# Mutating a nanobody against a BAR domain-containing protein

The starting design was a 119-residue nanobody (VHH) set against a largely helical site on a BAR domain-containing protein from a Deltaproteobacteria bacterium. All structures and effects on binding described here were computed, and none was measured.

Target sequence: MSERMKMLKEVAICADKFPKKTESLGGIATEAFGNKHKAQIKSLENIANTALKVSDVLDYIKRQTGKSEQDKRWKSKQLGERLLNEIREHLKKDRDTVCKRLNITAEENHLEVYLLLIREFVRQVVIHYEYEISKL

Starting nanobody: QVQLVESGGGLVQAGGSLRLSCAASGITDRINDMGWYRQAPGKERELVAGIFIVDGFGYYADSVKGRFTISRDNAKNTVYLQMNSLKPEDTAVYYCAARGFPRSSVQYWGQGTQVTVSS

Co-folded model of the target and the binder:
């Protein structure tokens, strides 16, 4: 079994514990964006999928949350702040857990694990958002 | 399927405090978040504060941040709104609300409790 396959499996095991939070956040995103503003949550997914740095994802969320002084969508029930907190606190802890379990010590591999967890978390939030929207 | 009962409203002088309670009963295992909205005469109902059931993360309207605190008693399915430094502008009917998970897609409402802040 390749080292990369072991990494992907451990990330998947960790991400299997996300659904209650991602379902909850998907529901809040549905309330915030509705069907009309789908592009904003889809842009977050695209950035998560292509980001080479965690700051690319964090900066997008910070920027959108700052703009919503005129637009309450990212500020609705503190959605933007909640997503920042999930990435910076909980997913970072999950990264450390995965890296410790696999005895991963190189900084670049820590970053890869972190980005994989962020991508999966955002993917799940978007999936739950789309599921909620489909019921409208 | 979910009943919400508010309590703790009343009349208070500006600068005073009140604590609202909302007890949830019925089929409560699919509640996503609980909190309060308020409606003053002639105004739209607006979000005040709430709490995610999954992890206790609290959220607040800008107008109440620093003055109001949301909290939850997990054992009792009860949510509390501690309202400090009350202003006449906080006068409204406060409604407890609970949002279900996507499959139910339902927002449940209480009957409302009057909060009146006098000068």
């Amino acid at each position: 079994m390749s080292e990369r396959m072991k990494m992907l499996k451990e990330v998947a095991i960790c991400a299997d514990k996300f659904p209650k939070k991602t379902e909850s956040l998907g529901g809040i995103a549905t309330e915030a964006f509705g069907n009309k503003h789908k592009a904003q949550i889809k842009s977050l997914e695209n950035i998560a999928n292509t980001a080479l740095k965690v700051s690319d994802v964090l900066d997008y969320i910070k920027r959108q949350t700052g703009k919503s002084e005129q637009d309450k969508r990212w500020k609705s029930k503190q959605l933007g702040e909640r997503l920042l907190n999930e990435i910076r606190e909980h997913l970072k802890k999950d990264r450390d857990t995965v890296c410790k379990r696999l005895n991963i010590t190189a900084e670049e591999n820590h970053l890869e694990v972190y980005l994989l967890l962020i991508r999966e978390f955002v993917r799940q939030v978007v999936i739950h958002y789309e599921y909620e929207i489909s019921k409208l | 399927q979910v009943q919400l009962v508010e309590s703790g409203g009343g009349l208070v002088q500006a600068g005073g405090s009140l604590r609202l309670s909302c007890a949830a009963s019925g089929i409560t295992d699919r509640i996503n978040d609980m909190g309060w909205y308020r409606q003053a005469p002639g105004k739209e109902r607006e979000l005040v504060a709430g709490i995610f059931i999954v992890d206790g993360f609290g959220y607040y309207a800008d107008s109440v941040k620093g003055r109001f605190t949301i909290s939850r008693d997990n054992a009792k399915n009860t949510v509390y709104l501690q309202m400090n430094s009350l202003k006449p502008e906080d006068t409204a009917v406060y409604y407890c609300a609970a949002r279900g998970f996507p499959r139910s897609s339902v927002q449940y409402w209480g009957q409302g409790t009057q909060v009146t802040v006098s000068s």

Residues are numbered sequentially along each chain, not by an antibody scheme. In the nanobody's CDR1, Asn32 hydrogen-bonded to target Ser24, and Asp33 formed a salt bridge with target Lys77. In CDR2, Phe52, Val54, Phe57 and Tyr59 lay against the target's Ile28, Lys20, Arg82 and Lys77/Gln78, respectively, while Asp55 paired with target Arg82. The backbone of framework Tyr60 bonded to target Gln78, and CDR3 reached the target's Glu23, Glu132 and Lys135.

Each round mutated the current lead, meaning the best design so far, and was judged against it.

## Round 1: Arg99Thr + Gln107Asp

In CDR3, Arg99 grazed the target's Glu31 and Lys77, and Gln107 grazed Glu31. Predicted affinity rose with the two mutations, and the variant became the current lead.

Thr99 hydrogen-bonded to Lys77, while Asp107 had no lasting contact. Replacing a positive side chain near a lysine with a small hydrogen-bonding one may have helped, though the mutations were not tested separately.

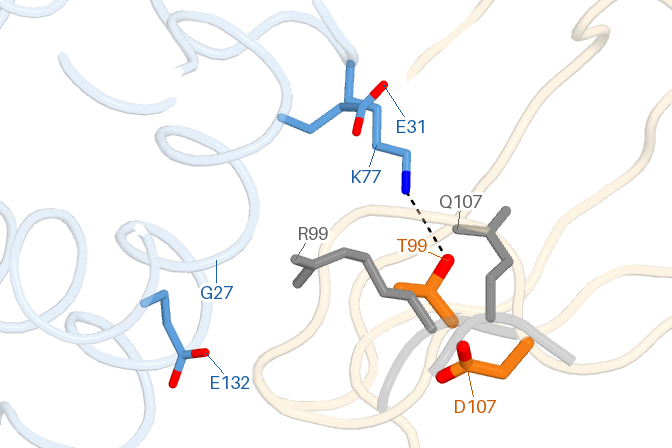
Arg99Thr + Gln107Asp near target Glu31 and Lys77, with old side chains gray, new ones orange and target residues blue. Throughout, dashed lines are the polar contacts of just the one model drawn; only those that persist from model to model count as bonds in the text.

## Round 2: Asn32Lys + Asp33Trp

These CDR1 mutations replaced the residues bonded to target Ser24 and Lys77. Predicted affinity fell sharply, and the lead was kept.

The variant could not be placed reliably on the target, so its contacts were unknown. Tryptophan cannot form aspartate's salt bridge, and lysine is longer than asparagine and charged, so either could have been responsible.

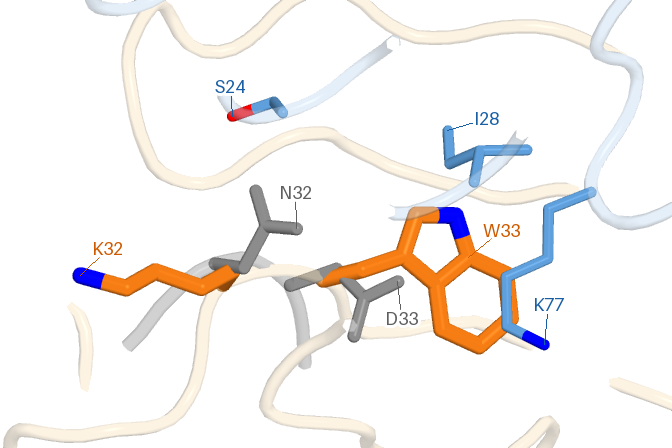
Asn32Lys + Asp33Trp with target Ser24, Ile28 and Lys77.

## Round 3: Phe52Leu + Asp55Thr

In CDR2, Phe52 rested against target Ile28 and Arg82. Asp55 touched target Lys21 and paired with Arg82, although it also sat near the like-charged Glu86. The pair of mutations brought a large fall in predicted affinity and was discarded.

No dependable binding pose emerged. Removing an aromatic ring and a negative charge together plausibly left Arg82 without suitable partners.

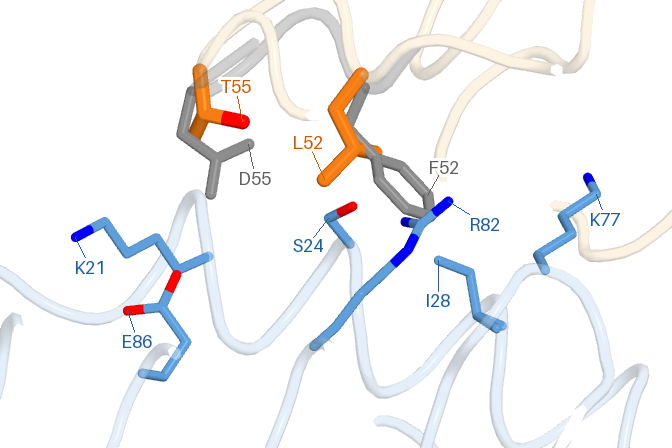
Phe52Leu + Asp55Thr among target Lys21, Ile28, Arg82 and Glu86.

## Round 4: Phe57Val

Phe57, also in CDR2, covered target Arg82 and Asn85. With valine there, predicted affinity fell, so phenylalanine stayed.

Val57 only brushed Arg82 and no longer reached Asn85. A broad ring can lie along an arginine side chain, and valine was probably too short to substitute.

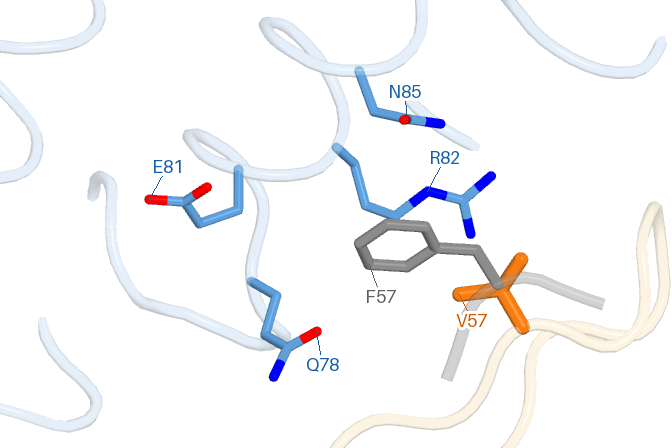
Phe57Val beside target Arg82 and Asn85.

## Round 5: Ser104Ala + Ser105Gly

Ser104 in CDR3 leaned on target Glu31, whereas Ser105 had no stable partner. Predicted affinity was essentially unchanged, and the lead stood.

Ala104 lightly touched target Thr30 and Glu31, Gly105 grazed Glu31, and the nanobody's Phe57 lost contact with target Asn85. Neither serine hydroxyl appeared essential.

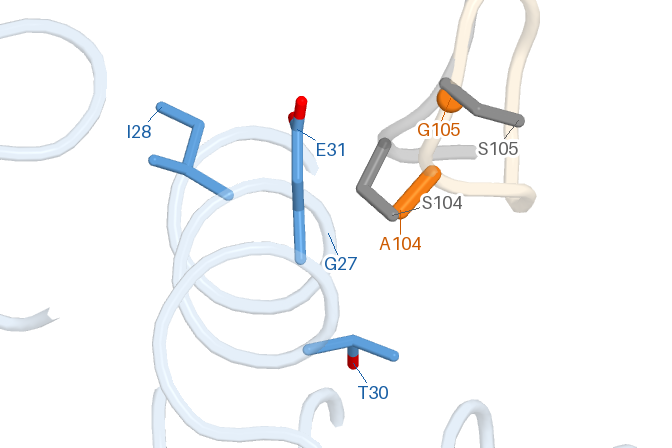
Ser104Ala + Ser105Gly near target Thr30 and Glu31.

## Round 6: Ser105Thr

This mutation added a methyl group to the unengaged CDR3 serine. It made no clear difference to predicted affinity and was not retained.

Thr105 settled against target Glu31, and neighboring Ser104 gained a hydrogen bond to target Lys77. Extra contacts in a model do not necessarily improve a design.

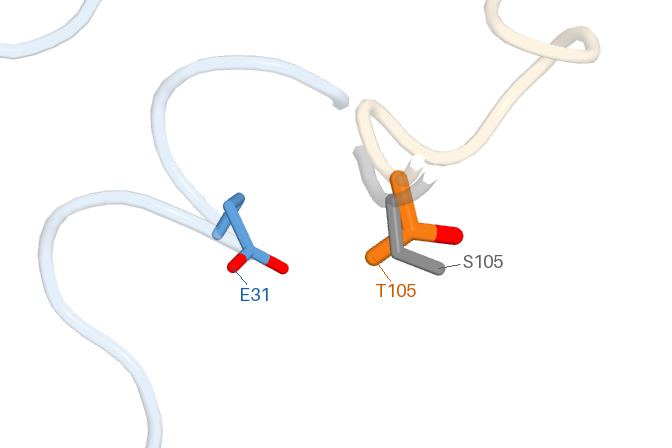
Ser105Thr next to target Glu31.

## Round 7: Phe101Leu

The ring of CDR3 Phe101 sat against target Glu23 and Ser24. Leucine raised predicted affinity, and this variant took over as the current lead.

Leu101 kept the Glu23 contact but not the one with Ser24. A smaller, more flexible hydrophobic group may have fitted this polar helix surface more easily, although the contacts alone did not explain the gain.

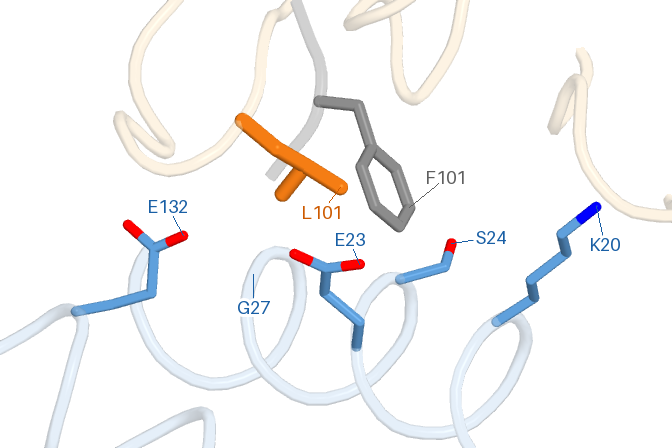
Phe101Leu near target Glu23 and Ser24.

## Round 8: Asn32Gly

In the current lead, CDR1 Asn32 nestled against target Ser24, hydrogen-bonding to both its side chain and its backbone. Predicted affinity dropped with glycine, which was rejected.

Gly32 made no persistent contact. Elsewhere, the bonds from nanobody Thr99 to target Lys77 and from the Arg103 backbone to target Glu132 disappeared. New packing by nanobody Phe57, Leu101 and Pro102 evidently did not compensate.

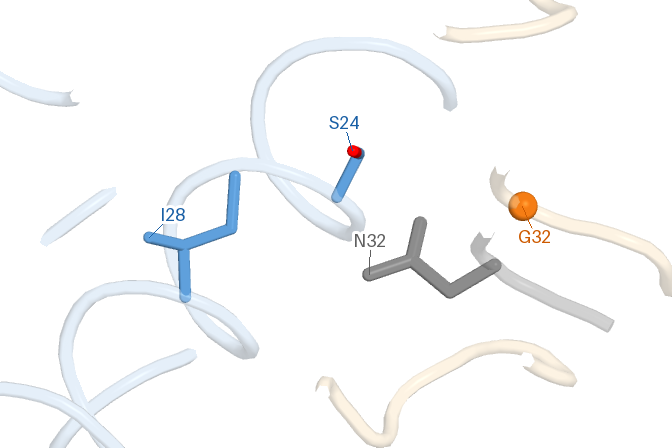
Asn32Gly with target Ser24 and Ile28.

## Round 9: Asn32Val

Here the asparagine bonded to target Ser24 gave way to a nonpolar residue of similar size. Predicted affinity fell, and Asn32 remained.

Val32 touched target Ser24 and Ile28 but offered no side-chain hydrogen bond, and the nanobody's Arg103 again lost its backbone bond to target Glu132. Together with the glycine result, this suggested that the position needed its polar amide and that filling the space was not enough.

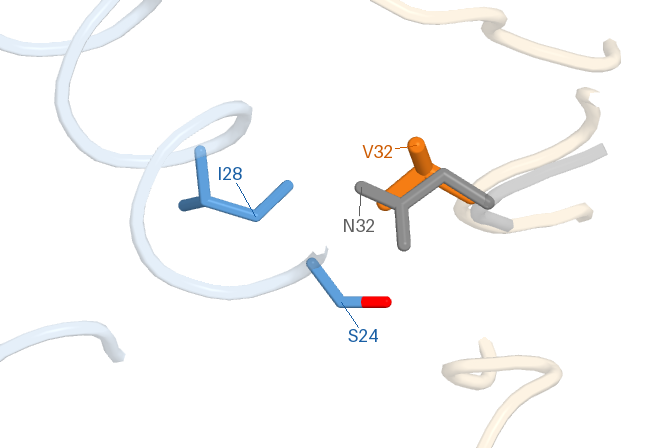
Asn32Val against target Ser24 and Ile28.

## Round 10: Tyr59Val + Pro102Leu

Tyr59 in CDR2 lay across target Lys77 and Gln78, while Pro102 in CDR3 skimmed target Glu132 and Lys135. A steep fall in predicted affinity ruled the variant out.

Its position on the target was too uncertain to interpret. The cause could have been the lost tyrosine ring, the loss of proline's restraint on the loop, or both.

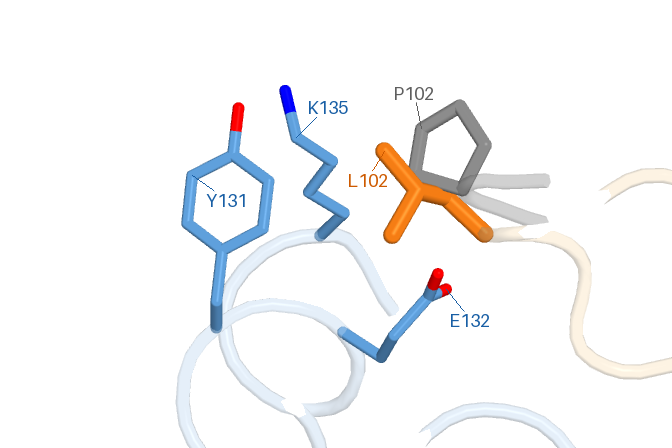
Pro102Leu near target Tyr131, Glu132 and Lys135, with the variant overlaid on the earlier design's pose.

## Round 11: Gly100Leu + Val106Gly

Neither of these CDR3 residues had a consistent contact with the target. Predicted affinity rose, making the double mutant the current lead.

Leu100 and Gly106 were likewise unengaged, but the nanobody's Arg103 gained contact with target Gly27. Moving glycine's flexibility from one part of the loop to another may have positioned CDR3 better. The benefit could not be assigned to either mutation alone.

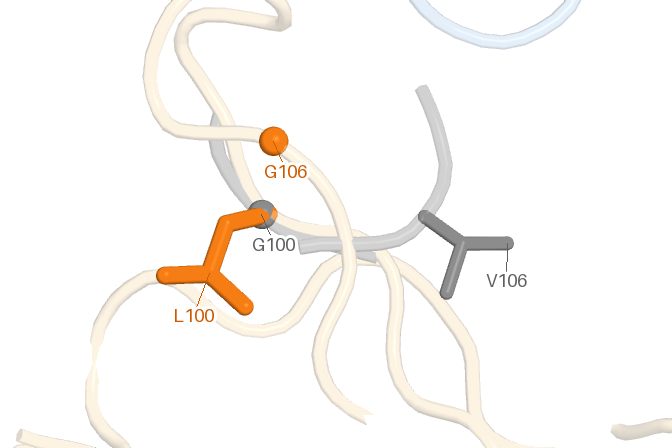
Gly100Leu + Val106Gly, with no target residue close enough to be drawn.

## Round 12: Asp55Trp + Arg103Leu

CDR2 Asp55 touched target Lys21 and formed a salt bridge with Arg82. CDR3 Arg103 lay along target Gly27, Thr30 and Glu132, paired with Glu31, and bonded to Glu132 through its backbone. Predicted affinity fell heavily, and neither mutation was kept.

Trp55 contacted target Lys21, Ser24 and Leu25 and hydrogen-bonded to Glu86, while Leu103 preserved the backbone bond and much of the packing. However, the salt bridges at both positions were gone, as was nanobody Tyr60's bond to target Gln78. The added hydrophobic surface apparently could not make up for these losses.

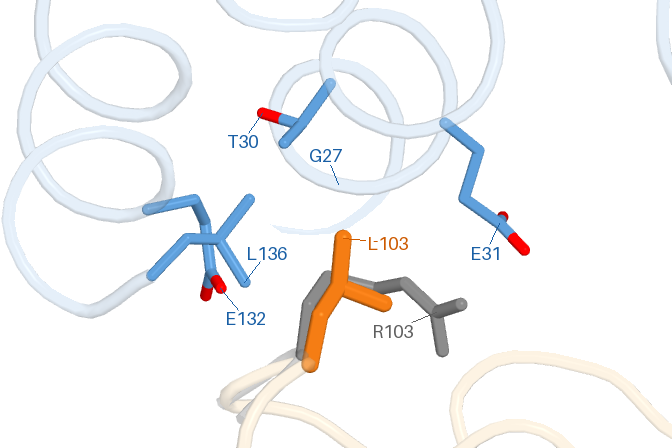
Arg103Leu among target Gly27, Thr30, Glu31 and Glu132.

## Round 13: Asn32Tyr + Phe57Leu

These mutations altered the CDR1 residue bonded to target Ser24 and the CDR2 ring covering target Arg82 and Asn85. The result was a large fall in predicted affinity, leaving the lead in place.

Modelling yielded no trustworthy arrangement of the complex. Both positions had already proved sensitive to single mutations, so both may have contributed.

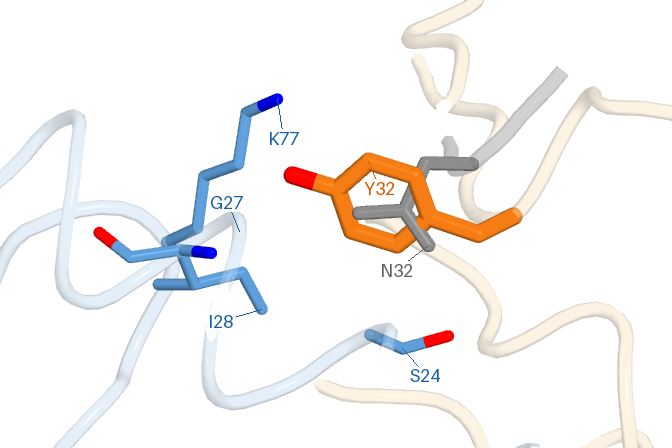
Asn32Tyr near target Ser24, Ile28 and Lys77.

## Round 14: Tyr59Leu + Thr99Ser

CDR2 Tyr59 rested on target Lys77 and Gln78, and CDR3 Thr99 by now only grazed target Glu31 and Lys77. Predicted affinity dropped steeply, and the pair was set aside.

Leu59 still touched Lys77 and Gln78, Ser99 hydrogen-bonded to Lys77, and nanobody Asp55 gained a salt bridge to target Lys21. These contacts did not account for the fall. Leucine may have been a poor replacement for a flat ring against long polar side chains.

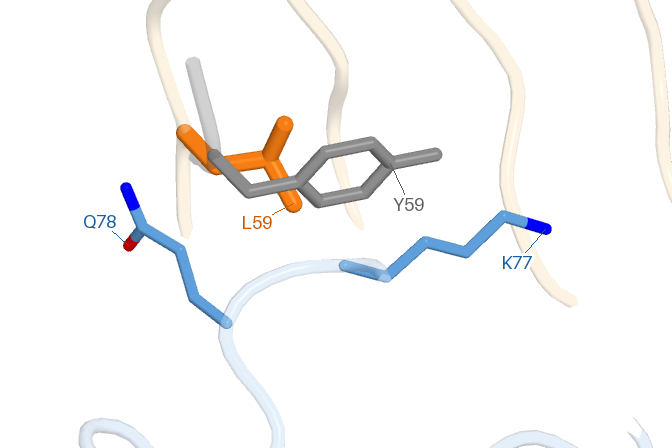
Tyr59Leu beside target Lys77 and Gln78.

## Round 15: Phe52Tyr + Tyr59Leu

Within CDR2, Phe52 contacted target Ile28 and Arg82, and Tyr59 contacted target Lys77 and Gln78. Again predicted affinity fell sharply, and the lead was unchanged.

Tyr52 added contact with target Leu25 and a hydrogen bond to the Lys77 backbone. Leu59 kept the tyrosine's partners, but nanobody Arg103 lost its salt bridge to target Glu31. Every variant lacking Tyr59 had fared much worse, which pointed to that ring, although it was never replaced alone.

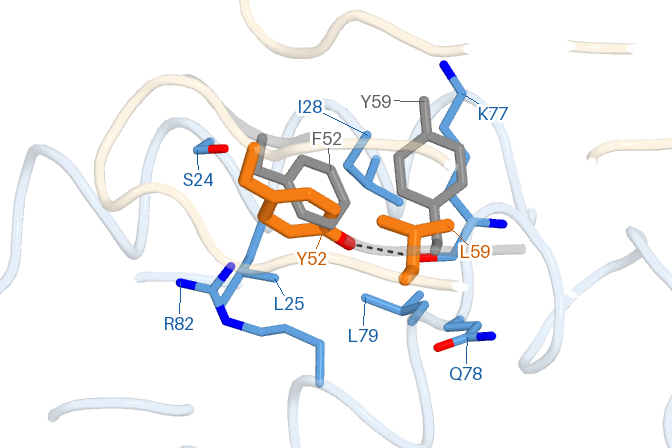
Phe52Tyr + Tyr59Leu near target Leu25, Ile28, Lys77, Gln78 and Arg82.

## Round 16: Val54Ile

Val54 in CDR2 sat against target Lys20, Lys21 and Ser24. Predicted affinity held roughly level with isoleucine, so valine stayed.

Ile54 touched only Lys20, while adjacent Asp55 gained a salt bridge to target Lys21. Either branched hydrophobic residue seemed adequate.

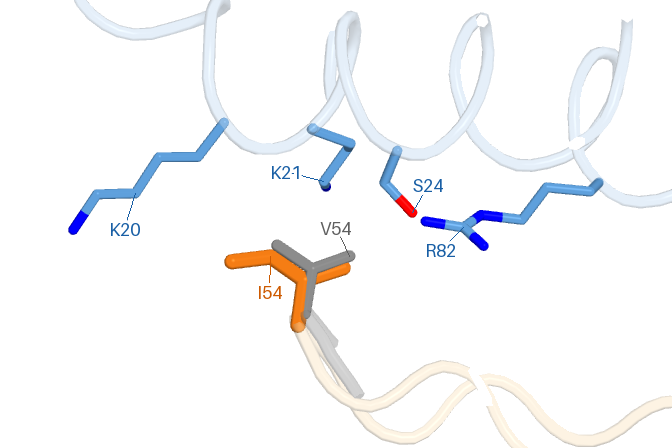
Val54Ile beside target Lys20, Lys21 and Ser24.

## Round 17: Arg103Ile + Asp107Gln

In CDR3, Arg103 paired with target Glu31 and lay along Gly27, Thr30 and Glu132. Asp107, which had no regular partner, reverted to its original glutamine. Predicted affinity scarcely moved, and the lead was retained.

Ile103 contacted Gly27, Thr30 and Glu31 and kept the backbone bond to Glu132, while Gln107 remained unengaged. The Glu31 salt bridge therefore looked dispensable, making Asp55Trp the likelier cause of the fall in round 12.

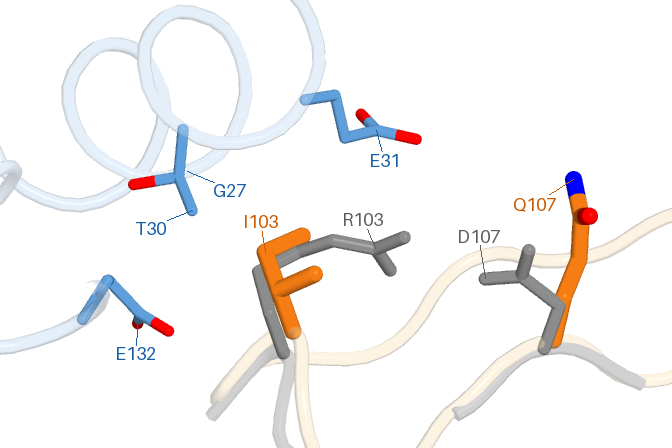
Arg103Ile + Asp107Gln with target Gly27, Thr30, Glu31 and Glu132.

## Round 18: Gly56Asp

Gly56 in CDR2 had no sustained contact with the target. Aspartate left predicted affinity about the same and was not adopted.

Asp56 found no partner either, suggesting that its charge was too far from the target to matter.

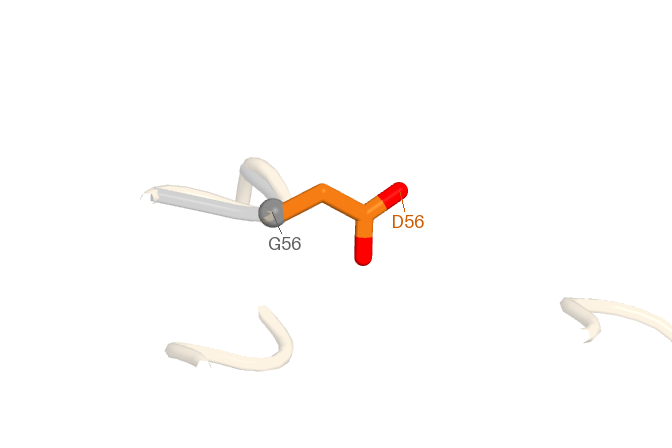
Gly56Asp, with no target residue near enough to be shown.

## The final design

The best design came from round 11 and carried Arg99Thr + Gly100Leu + Phe101Leu + Val106Gly + Gln107Asp, all in CDR3. Its interface was modelled with confidence, and its predicted affinity was far above that of the starting design.

Final nanobody: QVQLVESGGGLVQAGGSLRLSCAASGITDRINDMGWYRQAPGKERELVAGIFIVDGFGYYADSVKGRFTISRDNAKNTVYLQMNSLKPEDTAVYYCAATLLPRSSGDYWGQGTQVTVSS

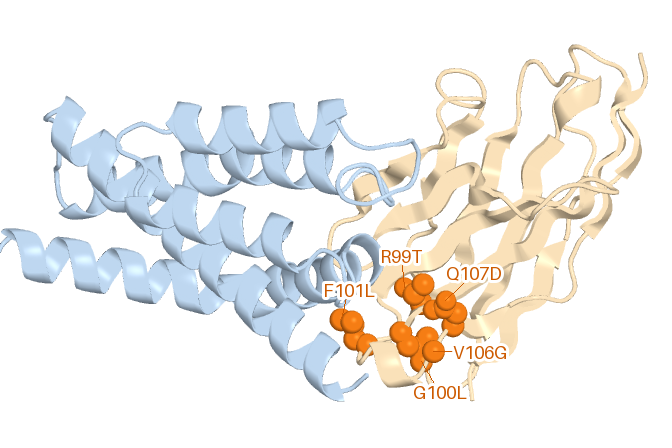
The final complex, with the target pale blue, the nanobody pale orange and side chains that differ from the start as orange spheres.

## What the target wants from a binder

The predictions favored preserving the CDR1 and CDR2 contacts. The clearest evidence, from single mutations, supported the amide of nanobody Asn32 at target Ser24 and the ring of Phe57 over target Arg82 and Asn85. Paired mutations gave less direct support to the aromatic Phe52 and Tyr59, against target Ile28 and Lys77/Gln78, and to the acidic Asp33 and Asp55, opposite target Lys77 and Arg82. The final model also included a salt bridge from nanobody Arg30 to target Glu23, which was never tested.

In CDR3, the predictions favored leucine over phenylalanine at 101, along with the pairs Thr99 with Asp107 and Leu100 with Gly106. Position 103 appeared to accept arginine or isoleucine along target Gly27 and Thr30, and the changes tried at 54, 56, 104 and 105 mattered little.

The changes to avoid were those that removed Asn32's hydrogen bonds, swapped CDR2's aromatic rings for aliphatic side chains, or gave up the acidic partners of the target's Lys77 and Arg82.